Target, a bacterial N-acetylglutamate synthase or one domain of it: MVHYDGKQFVAKENSENGEVSSATVFQYKQEGRILTGTYSGGEILTGTLIGLVDDQGHLRFRYNHVNVDYEIRGGECYSIPEQLADGRIRLHEKWKWNDDSRSEGTSIVEEILR

Starting design, a 77-residue minibinder: QIKEEDVTPEDRALVEGAIREGVEAVFAELAADEGATSDTSFDLFNDLLAEMTAEYGDKASVSGIFSAVEAIRKELQ

Structure prediction before any mutation:
Amino acid sequence: MVHYDGKQFVAKENSENGEVSSATVFQYKQEGRILTGTYSGGEILTGTLIGLVDDQGHLRFRYNHVNVDYEIRGGECYSIPEQLADGRIRLHEKWKWNDDSRSEGTSIVEEILR
Amino acid sequence: QIKEEDVTPEDRALVEGAIREGVEAVFAELAADEGATSDTSFDLFNDLLAEMTAEYGDKASVSGIFSAVEAIRKELQ
Repeated sequence: MVHYDGKQFVAKENSENGEVSSATVFQYKQEGRILTGTYSGGEILTGTLIGLVDDQGHLRFRYNHVNVDYEIRGGECYSIPEQLADGRIRLHEKWKWNDDSRSEGTSIVEEILR
Repeated sequence: QIKEEDVTPEDRALVEGAIREGVEAVFAELAADEGATSDTSFDLFNDLLAEMTAEYGDKASVSGIFSAVEAIRKELQ
């Protein structure tokens, strides 16, 4: 099973209505089926996420962050892992803002090997 | 990643057909649900993605399934 504890990810693609960019780095931790993480960079000053990892390594989590305009924004994300030929994980993500816009987007994040 | 060598035209048609049926079913469920919200739609399409990747992961890539669900959803919405 895919295990996320101690992994770092960087955004490769994101919809235009998102705030995560290629400068944003995610730090994931996992205990059992519980996923937690932090992220920052680009337009994001600080962010946290919490959610679940299923038997296939899919992620379902809620995220929230403070952006460079000091606005608090958050939403939900569903991520599907793809193992790359070099062993890194790529996550295909569907996300939705939970604010008044309720807009959705997609993103791709890829593992950074330390 | 070389999808063409790993995916026959028959397998591609099978997976795309299954995805189309799944998307149609999600929209039918949403139309019948008086209490449906954007959260309902988001959850149902996430469940469809999970189902398609579990069932057809040996016939199509995650990237292909993800892209096909999104494309068909936009076509039919």

The site lay across the target's β-strands, where Tyr78, Ile80 and His92 sat among charged residues such as Arg60, Glu76, Lys94, Lys96 and Glu104, with Arg102 on a nearby loop. The binder laid its second and third helices against this surface. All structures and binding outcomes here were computed, not measured.

## Step 1: E70M

The swap E70M, in helix 3, was predicted to boost binding and became the running best. Glu70 had rested against target Lys94; methionine kept that contact and also reached Thr106. Elsewhere, binder Asn46 gained a hydrogen bond to Lys94, binder Phe42 gained a backbone hydrogen bond with the same lysine, and binder Arg73 formed a salt bridge with target Glu104. A flexible nonpolar side chain may have helped both helices settle.

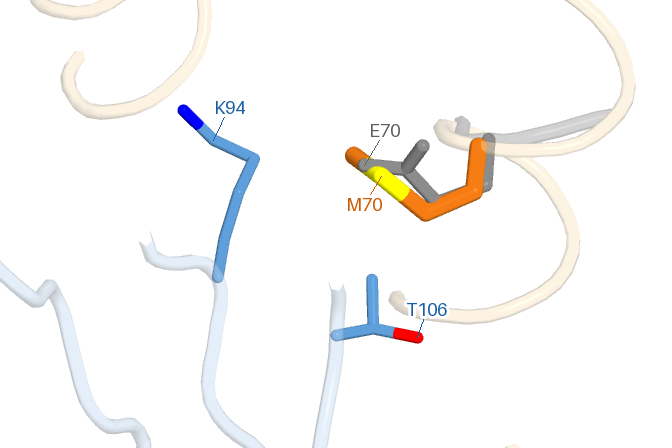
E70M, with the old side chain in gray, the new one in orange, and target Lys94 and Thr106 in blue. These views use one predicted model apiece and draw its polar contacts as dashes; the text counts only contacts that most of the models share.

## Step 2: F66L and R73Y

With F66L and R73Y together in helix 3, predicted binding was far weaker. Phe66 had covered target His92, Glu93, Lys94 and Thr106, while Arg73 had paired with Glu104. The variant could not be placed reliably, and the cause could have been the lost ring, the lost charge or both.

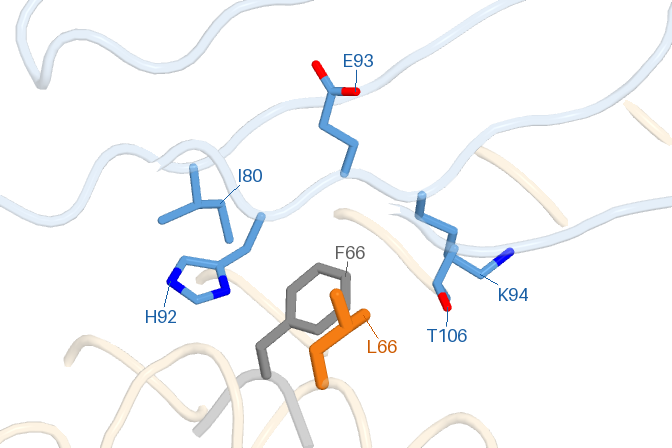
F66L beside target Ile80, His92, Glu93, Lys94 and Thr106.

## Step 3: A54E

A54E, in helix 2, left predicted binding essentially unchanged and was not kept. Alanine had grazed target Gln56, and glutamate lay against it more fully, but this peripheral contact apparently added little.

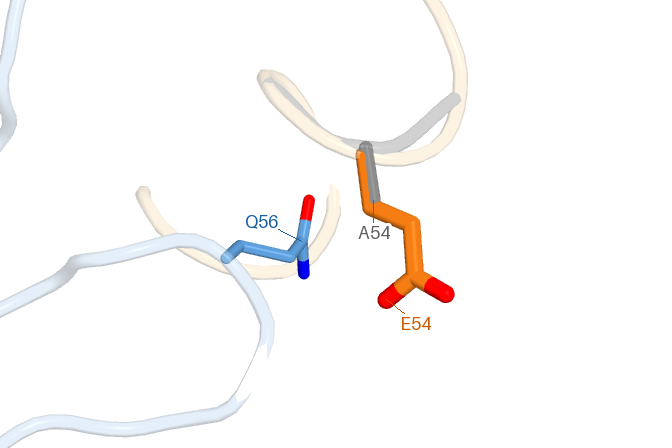
A54E beside target Gln56.

## Step 4: D47F

D47F was predicted to diminish binding sharply. Asp47, in helix 2, had made a salt bridge with target Arg60, and no convincing complex emerged with phenylalanine there. A bulky neutral ring was probably a poor substitute for the arginine's countercharge.

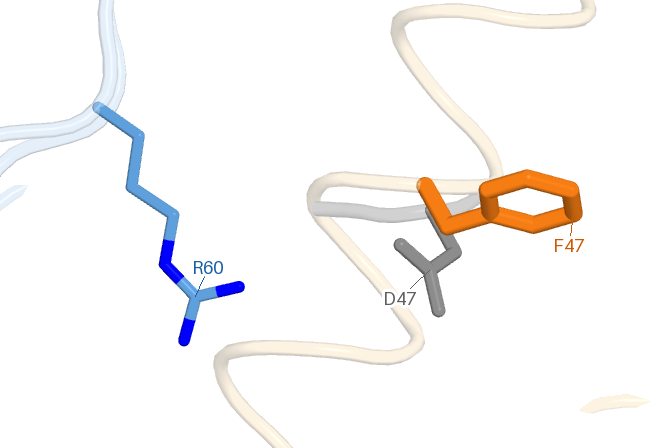
D47F near target Arg60.

## Step 5: F66N

Predicted binding was far weaker with F66N. The binder had no dependable pose once a small amide replaced the ring lying over target His92, Glu93, Lys94 and Thr106. Since this swap came alone, it suggested that the broad nonpolar face of Phe66 mattered in its own right.

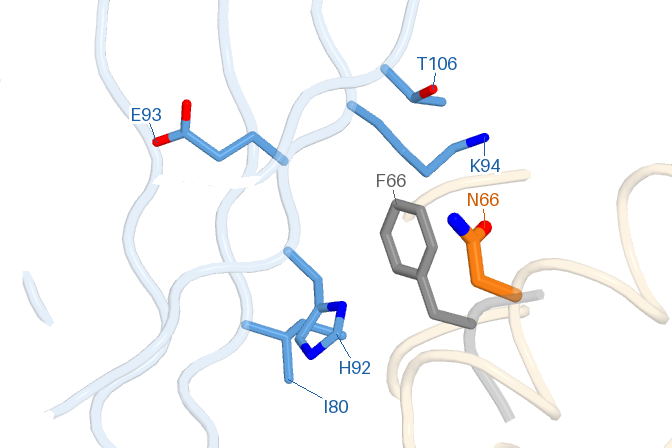
F66N with target Ile80, His92, Glu93, Lys94 and Thr106.

## Step 6: F42R and A50T

The helix 2 pair F42R and A50T was predicted to diminish binding greatly. Phe42 had nestled against target Glu76, Lys94, Trp95, Lys96 and Glu104, whereas Ala50 had only brushed the area around His58 and Arg60. The variant's placement was uncertain. Putting a positive charge among the target's lysines was a plausible cause, though the threonine could also have contributed.

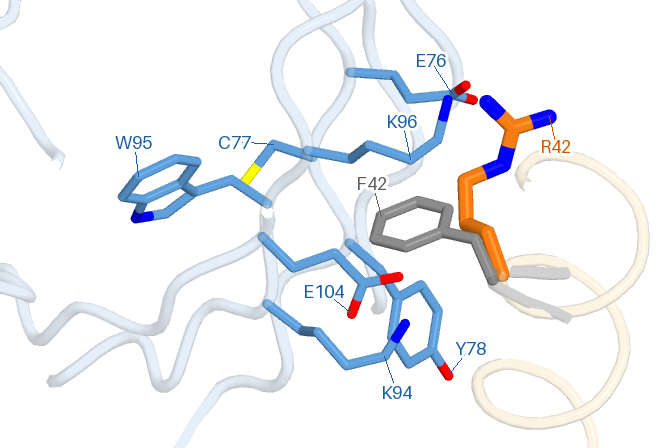
F42R, with the variant laid onto the earlier design's pose, near target Glu76, Lys94, Trp95, Lys96 and Glu104.

## Step 7: N46Q

N46Q, in helix 2, made predicted binding much weaker. Asn46 had leaned on target Tyr78 and hydrogen-bonded to Lys94. Glutamine, longer by a methylene, still met Tyr78 but bonded to target Arg60 instead, while binder Ser38 gained a backbone hydrogen bond with target Lys96. The new bonds apparently could not replace the link to Lys94.

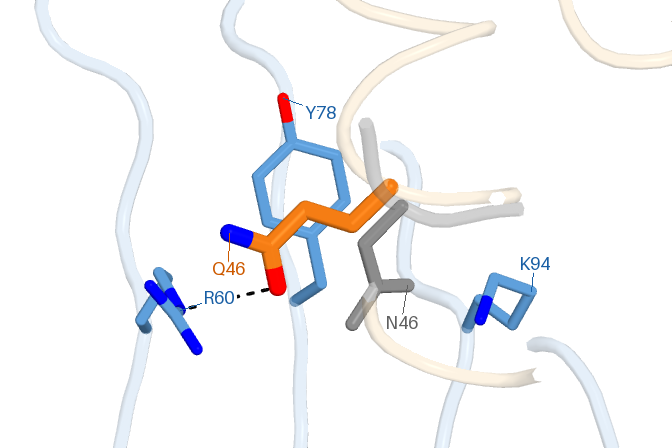
N46Q among target Arg60, Tyr78 and Lys94.

## Step 8: F45M and T53M

Predicted binding was stronger with F45M and T53M, and both helix 2 swaps joined the running best. Position 45 only skimmed target Lys94 before and after. Thr53 had touched target Ile80, and the longer methionine spanned Ile80 and His58. Meanwhile binder Val62 lost contact with Ile80, and binder Arg73 no longer sat near the like charge of Lys94. The wider reach of Met53 offered a likely explanation, but neither swap was tried alone.

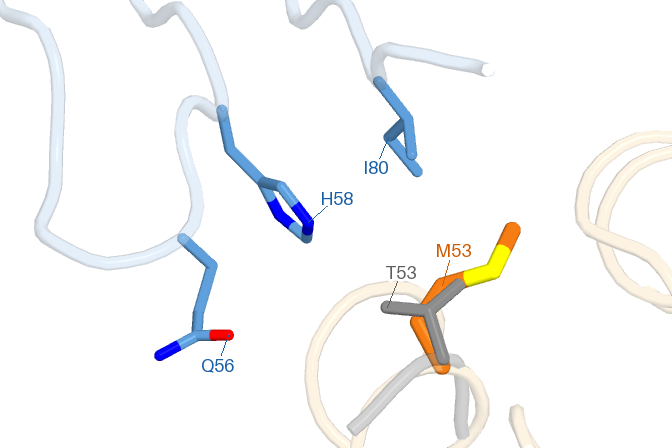
T53M beside target Gln56, His58 and Ile80.

## Step 9: D39I

D39I, in helix 2, was predicted to diminish binding. Asp39 had formed salt bridges with target Lys96 and Arg102, despite lying near the like-charged Glu76. Isoleucine scarcely reached Lys96, so the lost attraction seemed to outweigh any relief from repulsion.

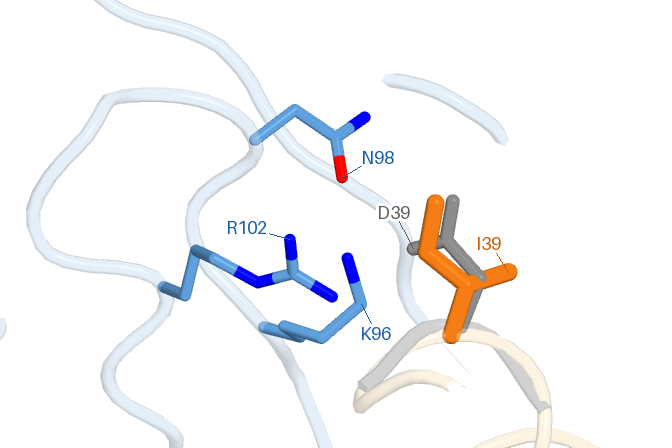
D39I near target Lys96, Asn98 and Arg102.

## Step 10: F66Q

With F66Q, predicted binding was far weaker. Of the target patch that the ring had covered, glutamine touched only Lys94. Binder Phe42 also lost its backbone hydrogen bond with that lysine, and binder Val62 traded target Glu82 for Ile80. The ring may therefore have helped to seat other parts of the interface.

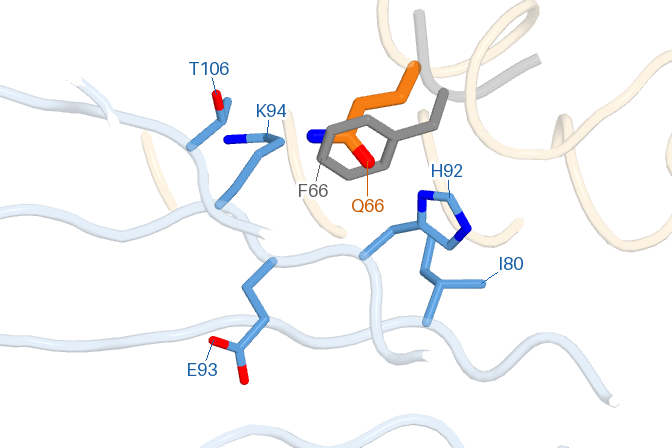
F66Q against target Ile80, His92, Glu93, Lys94 and Thr106.

## Step 11: D47E

D47E was predicted to boost binding and was carried into the running best. Both acids made a salt bridge with target Arg60, so the contacts alone did not explain the gain. The extra methylene may have allowed a more relaxed pairing.

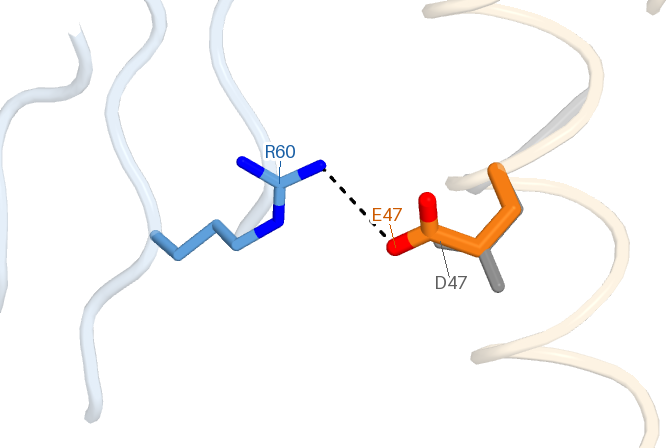
D47E beside target Arg60.

## Step 12: S63A

Predicted binding held about level after S63A, in helix 3, and the running best kept its serine. Either side chain made only glancing contact with target Glu82 and His92, suggesting that the hydroxyl did little.

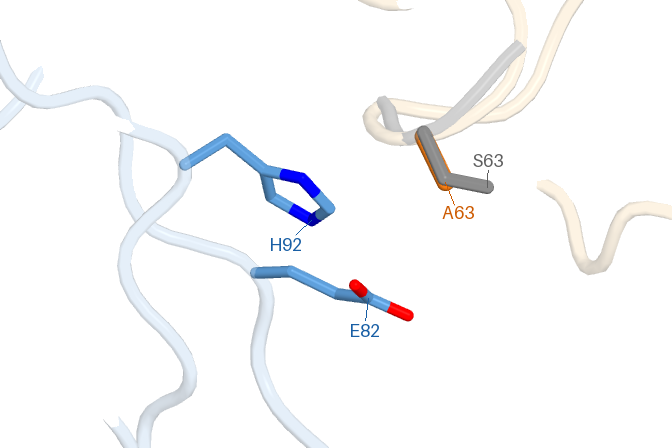
S63A near target Glu82 and His92.

## Step 13: S38W

S38W, in helix 2, was predicted to diminish binding severely. Ser38 had lightly touched target Lys96, Arg102 and Glu104; tryptophan pressed against these and Ser103. The added contact did not account for the loss, although a large ring might have screened those charged groups from water without compensating them.

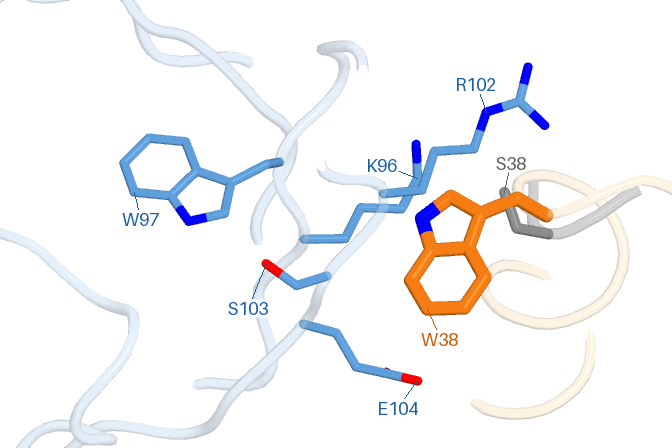
S38W with target Lys96, Trp97, Arg102, Ser103 and Glu104.

## Step 14: D39N

Predicted binding became far weaker with D39N. The salt bridges to target Lys96 and Arg102 gave way to a hydrogen bond with Lys96, and binder Ser38 settled against Arg102. Because asparagine has nearly the shape of aspartate, this pointed to the charge as the useful feature. Why it cost more than isoleucine had was unclear.

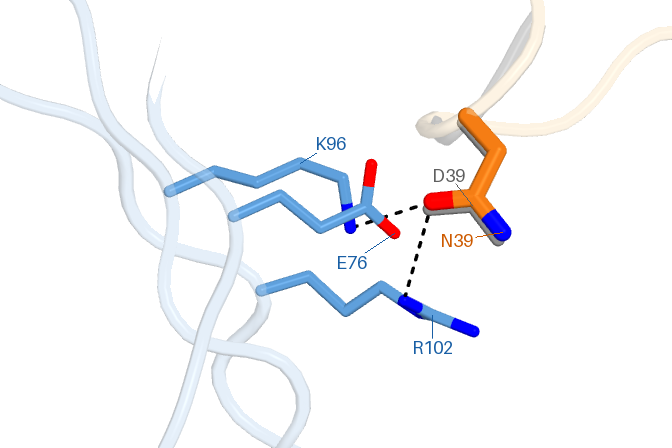
D39N among target Glu76, Lys96 and Arg102.

## Step 15: S38T and D39I

Together, S38T and D39I were predicted to diminish binding greatly. Neither new residue held a lasting contact with the target, so the salt bridges to its Lys96 and Arg102 were gone, along with the serine's light contacts. The loss exceeded that for D39I alone, but the running best had since changed, leaving the threonine's share uncertain.

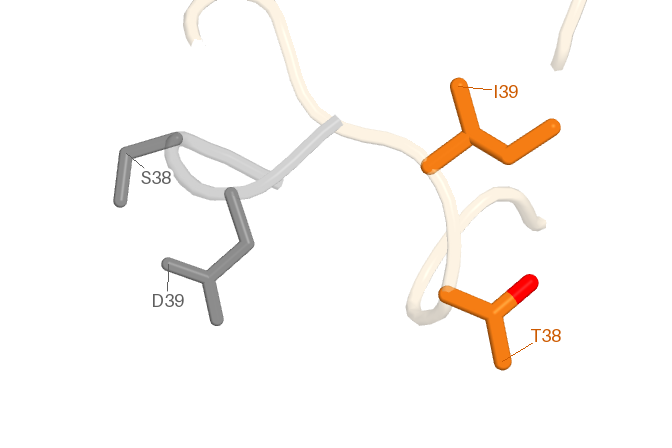
D39I and S38T, with the old binder laid onto the new pose and no target residue close enough to be drawn.

## Step 16: M53W

M53W gave much weaker predicted binding. Methionine had fitted against target His58 and Ile80, whereas the tryptophan variant yielded no trustworthy complex. The rigid indole was perhaps too large for a spot that had accepted threonine and methionine.

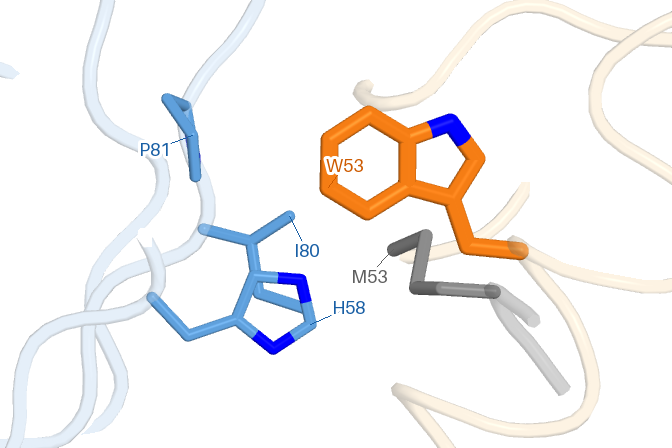
M53W near target His58, Ile80 and Pro81.

## Step 17: N46Q and M70Q

Combining N46Q with M70Q made predicted binding far weaker. Gln46 still touched target Tyr78 and Gln70 still touched Thr106, but both lost Lys94, as did binder Leu49. Binder Glu47 lost its salt bridge with target Arg60, and binder Arg73 again sat near the positive Lys94. N46Q had already been costly alone, so the part played by M70Q remained unresolved.

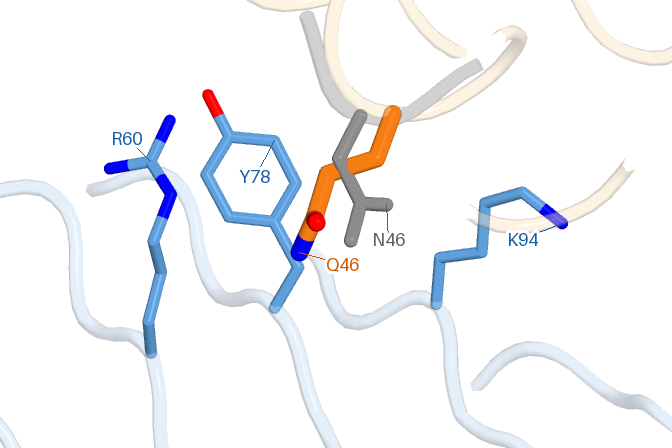
N46Q with target Arg60, Tyr78 and Lys94.

## Step 18: F42L and F66W

F42L with F66W was predicted to diminish binding steeply. One swap shrank the side chain lying against target Lys94, Trp95 and Lys96, and the other enlarged the ring over His92 and Thr106. No reliable pose resulted, and a poor fit at either position could have been responsible.

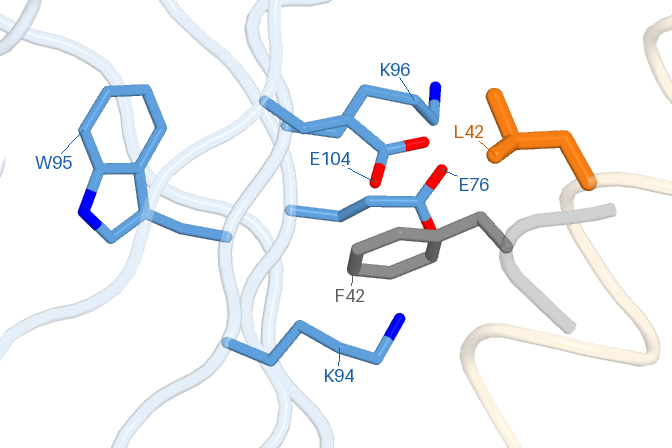
F42L, with the variant laid onto the earlier design's pose, near target Glu76, Lys94, Trp95, Lys96 and Glu104.

## The final design and the target's preferences

The best design overall came from step 11 and carried F45M, D47E, T53M and E70M. Its predicted binding was far stronger than that of the start, with a confidently modelled interface.

Final design: QIKEEDVTPEDRALVEGAIREGVEAVFAELAADEGATSDTSFDLMNELLAEMMAEYGDKASVSGIFSAVMAIRKELQ

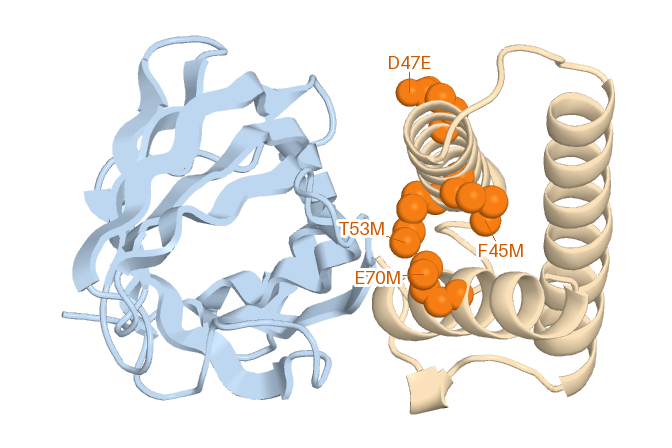
The whole final complex, with the target in pale blue, the binder in pale orange and the side chains that differ from the start as orange spheres.

The predictions favored a binder built around target Lys94, whose long hydrocarbon stem can support packing while its amine remains free for polar partners. Binder Phe42 and Phe66 supplied flat rings, Leu49 and Met70 added aliphatic contact, and the short amide of Asn46 made a hydrogen bond. Toward target His58 and Ile80, the favored design had a flexible methionine at 53, introduced together with Met45. Around this core, the predictions favored complementary charges: aspartate at 39 for target Lys96 and Arg102, and glutamate at 47 for target Arg60, with binder Arg73 retained opposite target Glu104.

They disfavored neutralizing either acid, lengthening Asn46, or putting tryptophan at 38 or 53. Every variant that replaced Phe42 or Phe66 also had far weaker predicted binding, although only position 66 was changed alone. The swaps at binder positions 54 and 63 made little difference.